The starting design is a 76-residue helical minibinder that lays its second and third helices, and the loop between them, across a site made mostly of loops on a Rieske domain-containing protein.

Target sequence: MKIIKYLSLLACITFIFTSCSKNDDNVRQNEFIPDYQFDTGSLINTNLPQYNDMEFPNNFIILSNTYGINGVVVFYAGGNNYSAFELTDPNHVIRDCSKLTVTGVIATCNCDDAKSYDILTGQPQEGTTGRYGLKRYYVEKTGNIIRVYNN

Starting binder: SLRRRLRLLKNKKFRRKMRRYVRKEFRKTMKRKRKLFRQLKKFYKKPGELEDFYKKLRKQIRSSYEYLYYEYLMNA

Predicted complex (target, then binder):
């Protein structure tokens, strides 16, 4: 009984370390959104007028399509809770109409079926079909710098 | 400070470095976008549609290019 208990604890510890020490990477891939590598580095500085809203809860900014496939919306929920979403409709093959237009807190596809998503959570609005929410990117704030990236 | 950044803009060497940085970032971005568009090619029956989409995207990114100058300066 003692040996089995120790082996079980070692197995749990090993799984935890293996998960933590390797890429956290096997997030389910969206079949329509290719992996697109980018990194804003130090360029998104909240001291700049266009990004200052990231210092205040319930605000968002739009990053141009220099970043991400068609741009990125960054939402600040307060309490250092930042979310970053790709502005490309995740529920069909990418077309020029796939760019999402943000109005209020709703990102709407410009294709015929007008799929829409909230920018707080990336979840599809009622009536939007397809099995994906918005592609989420990594976002970190350190001091005045917001870094948005995809691995 | 703003005064410090205005002094940097008077420096010819700084302006050249800033332009070089911005050109480099634009080239990197367009290289990534071209790679993406090669991946999209298999979904398009008419190559002209994909090319038109790419041209629109390039215009949008080029017009965003000016913000990189301000971002570089303000982070200097």
């Amino acid at each position: 009984m003692k040996i089995i208990k120790y082996l079980s604890l070692l197995a749990c510890i090993t799984f935890i370390f293996t998960s933590c020490s390797k890429n956290d990477d096997n997030v389910r891939q969206n079949e329509f959104i290719p992996d697109y590598q980018f990194d804003t580095g130090s360029l998104i500085n909240t001291n700049l007028p266009q990004y200052n809203d990231m210092e205040f809860p319930n605000n968002f900014i739009i990053l141009s399509n220099t970043y991400g496939i068609n741009g990125v919306v960054v939402f600040y929920a307060g309490g250092n809770n930042y979310s970053a979403f790709e502005l490309t409709d995740p529920n069909h093959v990418i077309r020029d109409c796939s760019k999402l237009t943000v109005t209020g807190v709703i990102a709407t596809c410009n294709c015929d079926d007008a799929k829409s998503y909230d920018i707080l959570t990336g979840q599809p609005q009622e009536g939007t079909t397809g099995r994906y929410g918005l592609k989420r990117y990594y976002v970190e704030k350190t001091g005045n710098i917001i870094r948005v990236y995809n691995n | 400070s703003l005064r410090r950044r205005l002094r940097l803009l008077k420096n010819k060497k700084f302006r050249r470095k800033m332009r070089r940085y911005v050109r480099k970032e634009f080239r990197k971005t367009m290289k990534r976008k071209r790679k993406l568009f090669r991946q999209l090619k298999k979904f398009y029956k008419k190559p002209g549609e994909l090319e038109d989409f790419y041209k629109k995207l390039r215009k949008q990114i080029r017009s965003s290019y000016e913000y990189l100058y301000y971002e570089y300066l303000m982070n200097a």

All structures and binding outcomes here come from computation, not measurement. In the starting model, helix 2 lies against the target's Pro34, Tyr36 and Ile69, and the connecting loop hydrogen-bonds to the backbone of target Ile94. Helix 3 runs from the target's Arg95 and Asp96, past Asn65, to Leu43 and Leu48. Mutations always refer to the binder, and each round is compared with the baseline, the best design up to that point.

The first round makes K56W in helix 3, and predicted binding is improved. The lysine forms a salt bridge with target Asp96, whereas the tryptophan lies against the target's Ile69, Asn70, Ile94, Arg95 and Asp96 and hydrogen-bonds to Asn70. The pose shifts too. A broad ring probably suits this partly hydrophobic patch better than a single charge pair. K56W enters the baseline.

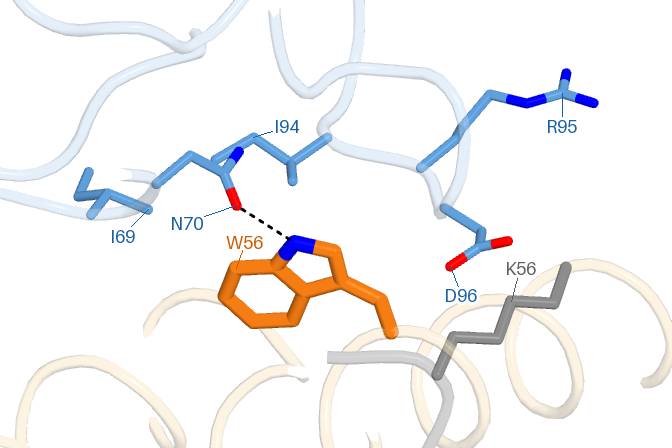
K56W beside target Ile69, Asn70, Ile94, Arg95 and Asp96, with the old binder laid onto the new pose, the old side chain gray, the new one orange and target residues blue. Here and below, any dashes link polar atoms that lie close in one sampled model; a bond that most other predictions lack is treated as absent in the text.

D52L, also in helix 3, is disfavored by the calculation. The aspartate touches target Arg95 and hydrogen-bonds to the backbone of Asp96, despite lying near that residue's like charge. Leucine keeps only the Arg95 contact, so the lost hydrogen bond may outweigh any relief from repulsion.

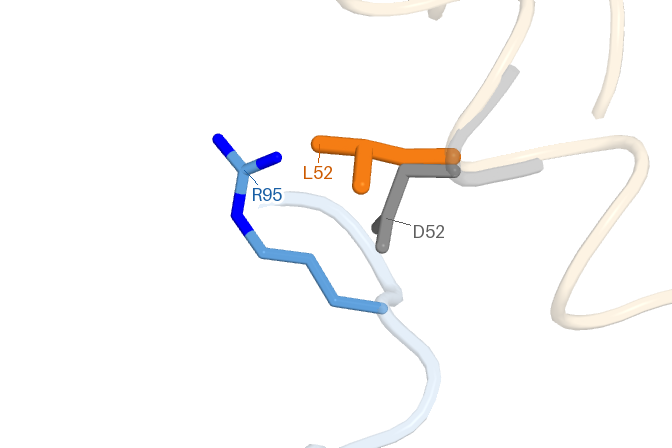
D52L beside target Arg95, with the old binder laid onto the new pose.

With W56N, predicted binding is reduced. Asparagine touches and hydrogen-bonds to target Asp96 but gives up the ring's other contacts, including Ile69 and Ile94. Like the original lysine, it suggests that a polar link to Asp96 cannot replace broad coverage. Trp56 stays.

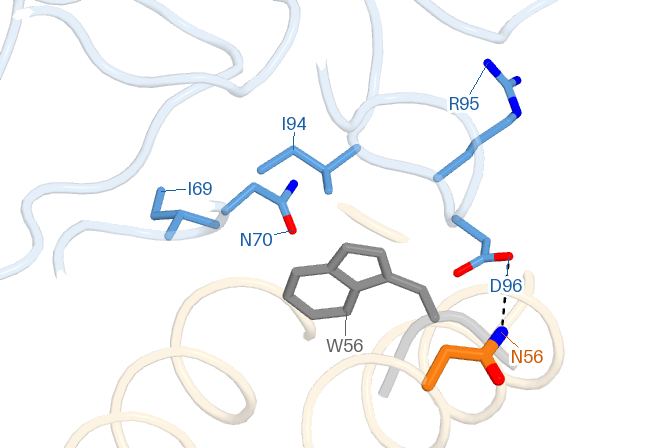
W56N among target Ile69, Asn70, Ile94, Arg95 and Asp96.

R32P/K33I/S63P is much less likely to bind, by the model, which finds no reliable pose. In the baseline, binder Arg32 grazes target Tyr36 and Thr66, Lys33 rests on Tyr36 and hydrogen-bonds to the backbone of Asn65 and Gly68, and Ser63 hydrogen-bonds to Asn65. Prolines could disrupt both helices, and isoleucine lacks lysine's amine, but these effects cannot be separated.

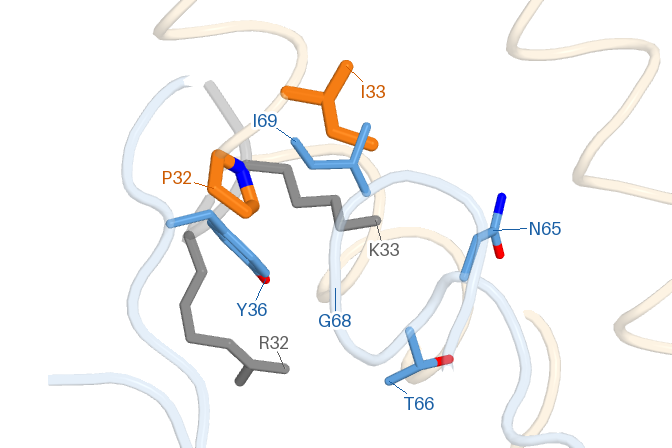
K33I and R32P near target Tyr36, Asn65, Thr66, Gly68 and Ile69, with the variant laid onto the earlier pose.

Y44R, in the connecting loop, reduces predicted binding. Arginine keeps the hydrogen bond to the backbone of target Ile94 but loses the tyrosine's packing against Val93 and Ile94, and binder Phe43 also comes off Val93. These nonpolar side chains seem to want more than a hydrogen-bonding partner.

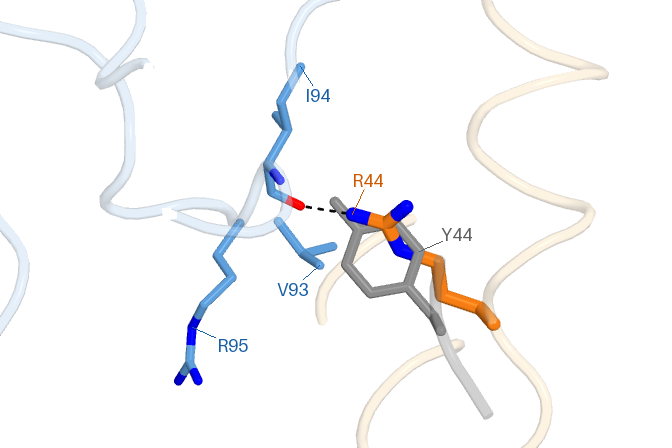
Y44R beside target Val93, Ile94 and Arg95.

The calculation favors S64V, in helix 3. The serine hydrogen-bonds to target Asn65, while valine packs against it. Even a polar residue offers surface to cover, and the larger valine may fit it more closely. S64V is carried forward.

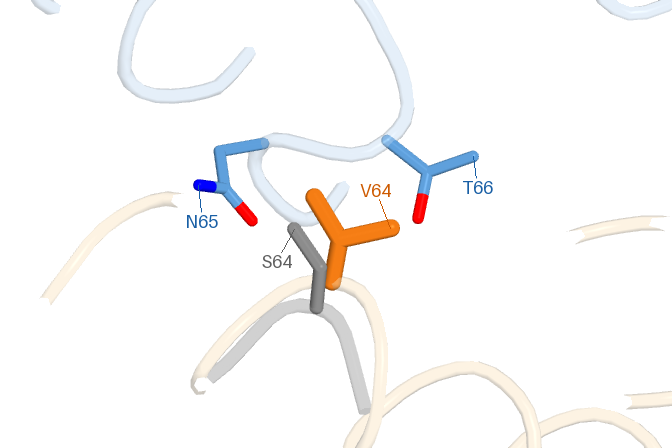
S64V beside target Asn65 and Thr66.

For K33M/W56V/S63T, predicted binding is sharply reduced, and no pose is trustworthy. Methionine cannot reproduce Lys33's hydrogen bonds to the target backbone, and valine is probably too small to span target Ile69, Ile94 and Asp96 as Trp56 does. Threonine is a milder replacement for Ser63, a partner of target Asn65. No single mutation can be assigned the loss.

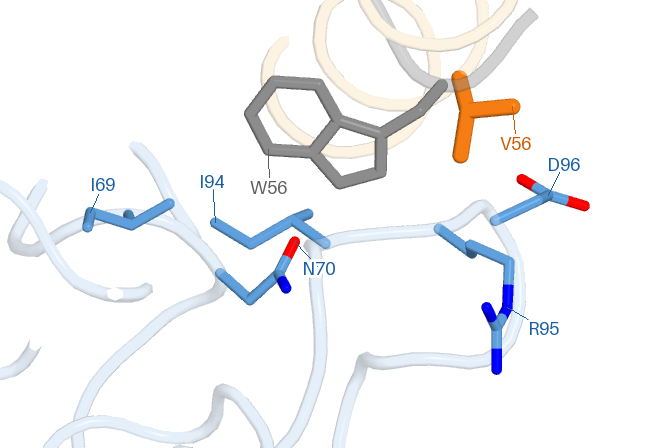
W56V near target Ile69, Asn70, Ile94, Arg95 and Asp96, with the variant laid onto the earlier pose.

R32D/K59E/L68I is strongly disfavored. Binder residue 32 goes from resting on target Tyr36 to brushing it, residue 59 loses its salt bridge to Asp96, and residue 68 loses a faint contact with Thr66. Placing an acid near target Asp96 is a plausible cause, though it is not tested alone.

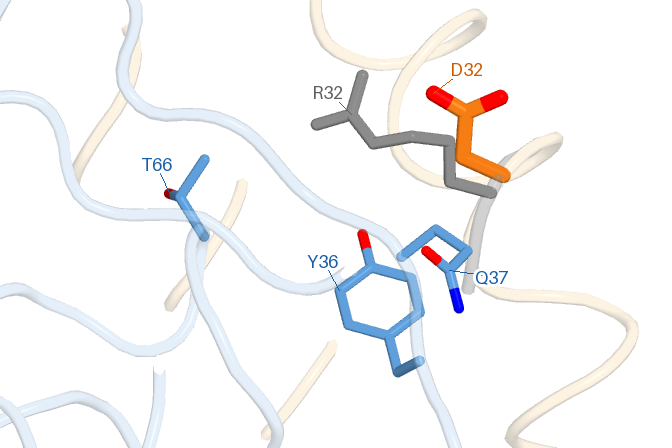
R32D beside target Tyr36, Gln37 and Thr66.

R32A leaves predicted binding essentially unchanged, although alanine hardly reaches target Tyr36, on which the arginine rests. That packing looks dispensable, so losing it is unlikely to explain the previous round by itself. The baseline keeps Arg32.

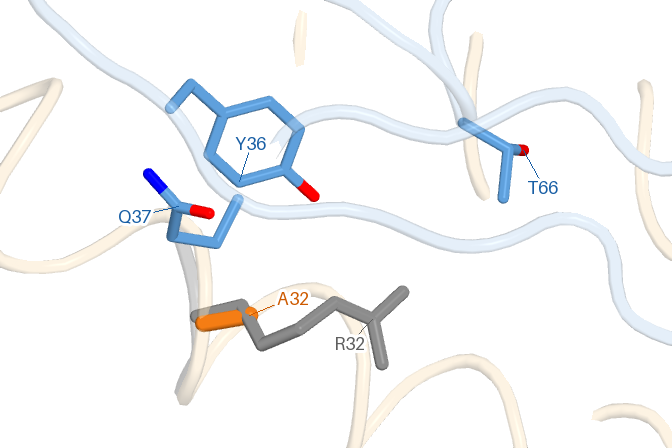
R32A beside target Tyr36, Gln37 and Thr66.

K17R, in helix 2, makes no real difference to the prediction and is not kept. Neither side chain has a lasting contact with the target, and the charge is the same.

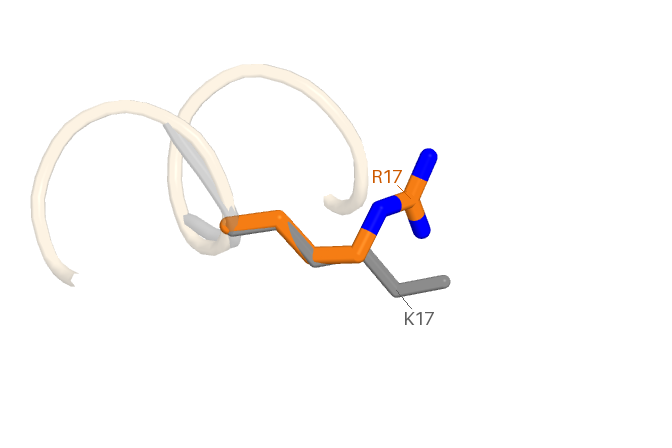
K17R, with the old binder laid onto the new pose and no target residue near enough to draw.

L40K makes the design far less likely to bind, by the model. The leucine in helix 2 sits against target Pro34 and Ile94, and with lysine no dependable pose emerges. Burying a charge against those nonpolar residues is the likely cost.

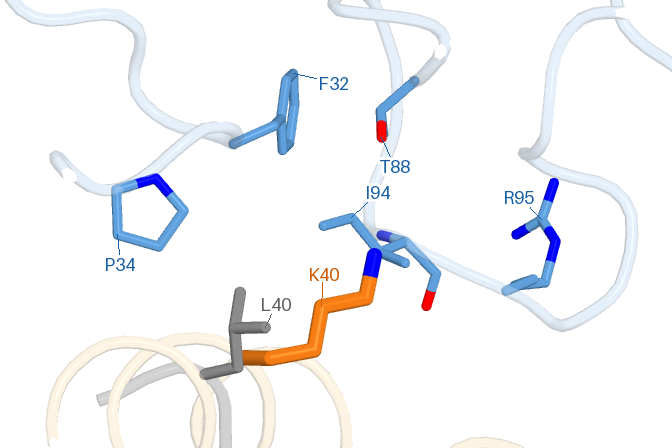
L40K near target Phe32, Pro34, Thr88, Ile94 and Arg95, with the variant laid onto the earlier pose.

Y44F greatly reduces predicted binding. The tyrosine packs against target Val93 and hydrogen-bonds to the Ile94 backbone, while phenylalanine only skims Ile94 and Arg95. Binder Trp56 also loses its hold on target Ile69, Asn70 and Ile94. Taken with Y44R, this suggests that the position needs both ring and hydrogen bond, with the hydroxyl helping to seat the surrounding interface.

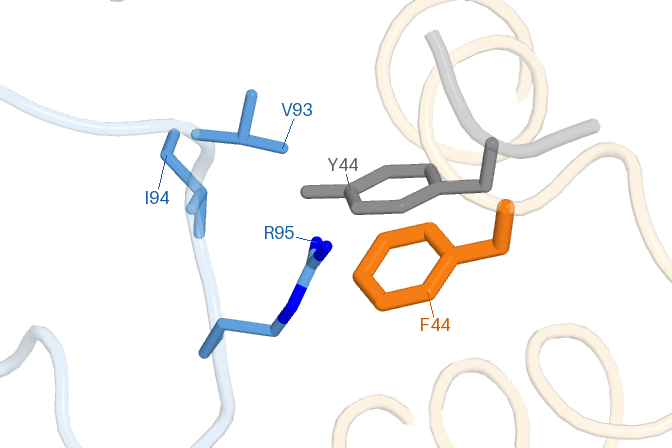
Y44F beside target Val93, Ile94 and Arg95.

With L36M, predicted binding is about the same. Methionine covers target Pro34, Tyr36 and Ile69 just as leucine does, so this helix 2 position apparently accepts another hydrophobic side chain of similar size. Leu36 stays in the binder.

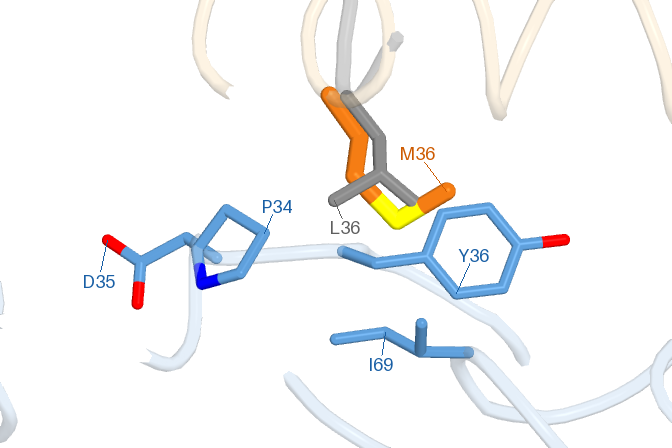
L36M among target Pro34, Asp35, Tyr36 and Ile69, with the old binder laid onto the new pose.

The calculation heavily disfavors Q39R/Q60L/N75Y. Binder Arg39 gains a hydrogen bond to the backbone of target Asp35, and Tyr75 trades a hydrogen bond to Gln50 for contacts with target Leu43 and Leu48. Meanwhile, Leu60 loses the glutamine's hydrogen bonds to target Asn65 and Asn70 and makes only glancing contact. That loss may dominate, but the three mutations are never separated.

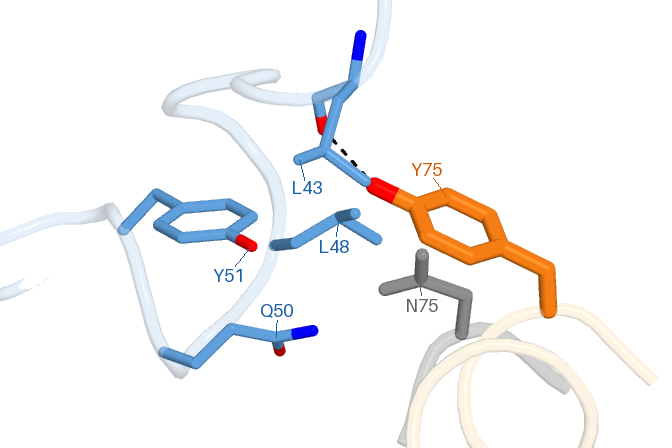
N75Y beside target Leu43, Leu48, Gln50 and Tyr51.

L36R brings a large drop in predicted binding, leaving no credible pose. Since leucine and methionine both fit against target Pro34, Tyr36 and Ile69, arginine's charge and extra length are probably what this patch cannot accommodate.

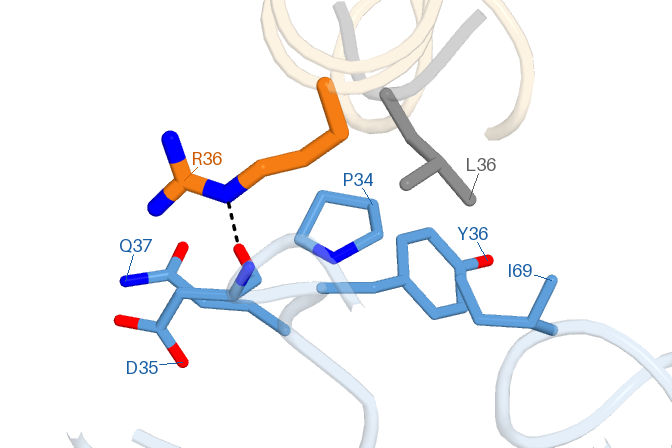
L36R near target Pro34, Asp35, Tyr36, Gln37 and Ile69.

With L40I, the design is more likely to bind, by the model. Isoleucine keeps the contact with target Ile94 and lets go of Pro34. Nearby, binder Phe43 gains packing against target Phe32 and Ile94 and a backbone hydrogen bond to Arg95, although Trp56 loses Ile69 and its bond to Asn70, and Tyr44 loses Val93. Unlike lysine, isoleucine keeps the position nonpolar, and its branching may let Phe43 settle closer. L40I joins the baseline.

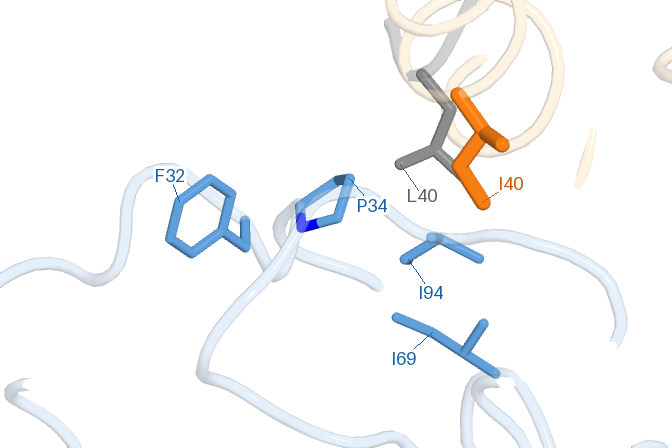
L40I among target Phe32, Pro34, Ile69 and Ile94.

Predicted binding is effectively unchanged by R32K, which is not adopted. Lysine rests on target Tyr36 as arginine does, and together with R32A this points to a tolerant position.

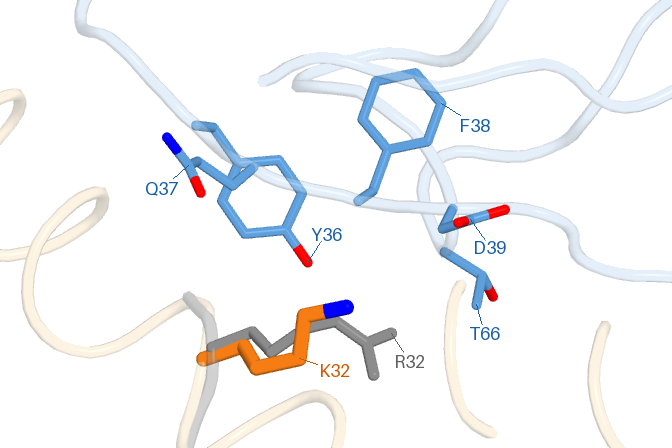
R32K near target Tyr36, Gln37, Phe38, Asp39 and Thr66.

T29V/S63E/Y67G improves predicted binding. Binder Glu63 replaces the serine's hydrogen bond to target Asn65 with a salt bridge to Lys99. Val29 touches target Thr66 more lightly than threonine, and Gly67 gives up most of the tyrosine's contact with target Ser64. Binder Lys33 also gains a hydrogen bond to the backbone of target Ile69. The new charge pair is an appealing explanation, but the gain belongs to the set, and all three are kept.

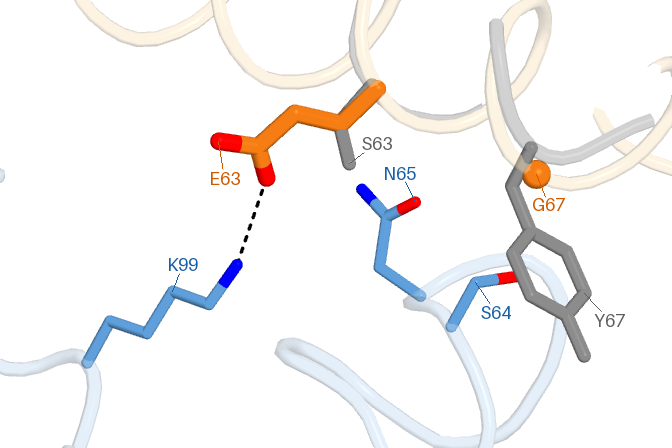
Y67G and S63E near target Ser64, Asn65 and Lys99, with the old binder laid onto the new pose.

The best design overall carries T29V/L40I/K56W/S63E/S64V/Y67G. Its predicted binding is greatly improved over the start, and its interface is modelled with confidence.

Final binder: SLRRRLRLLKNKKFRRKMRRYVRKEFRKVMKRKRKLFRQIKKFYKKPGELEDFYKWLRKQIREVYEGLYYEYLMNA

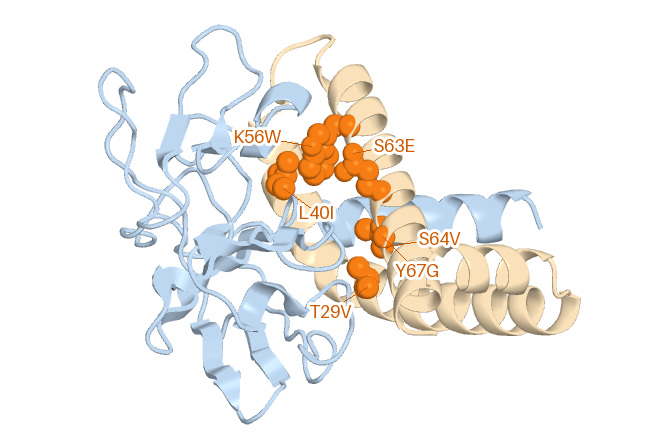
The whole final complex, with the target pale blue, the binder pale orange and side chains that differ from the start as orange spheres.

For this target, the predictions favor nonpolar coverage of the surface formed by its Pro34, Tyr36, Ile69, Val93 and Ile94. On the binder, that means leucine or methionine at 36, isoleucine at 40 with Phe43 alongside, tryptophan at 56, and tyrosine at 44 for both packing and a hydrogen bond to the target backbone. Valine at 64 is preferred to serine against target Asn65.

Around that core, the favored designs keep polar partners: binder Lys33 for the target backbone at Asn65, Gly68 and Ile69, Gln60 for Asn65 and Asn70, Lys59 for Asp96, and Glu63 for Lys99. The evidence for these is weaker, since they change only in combinations. Binder positions 17 and 32 tolerate the single substitutions tried. The calculations argue against positive charges at 36 or 40, replacing Tyr44, shrinking Trp56 or putting leucine at 52, and less certainly against prolines in the contacting helices or an acid at 59.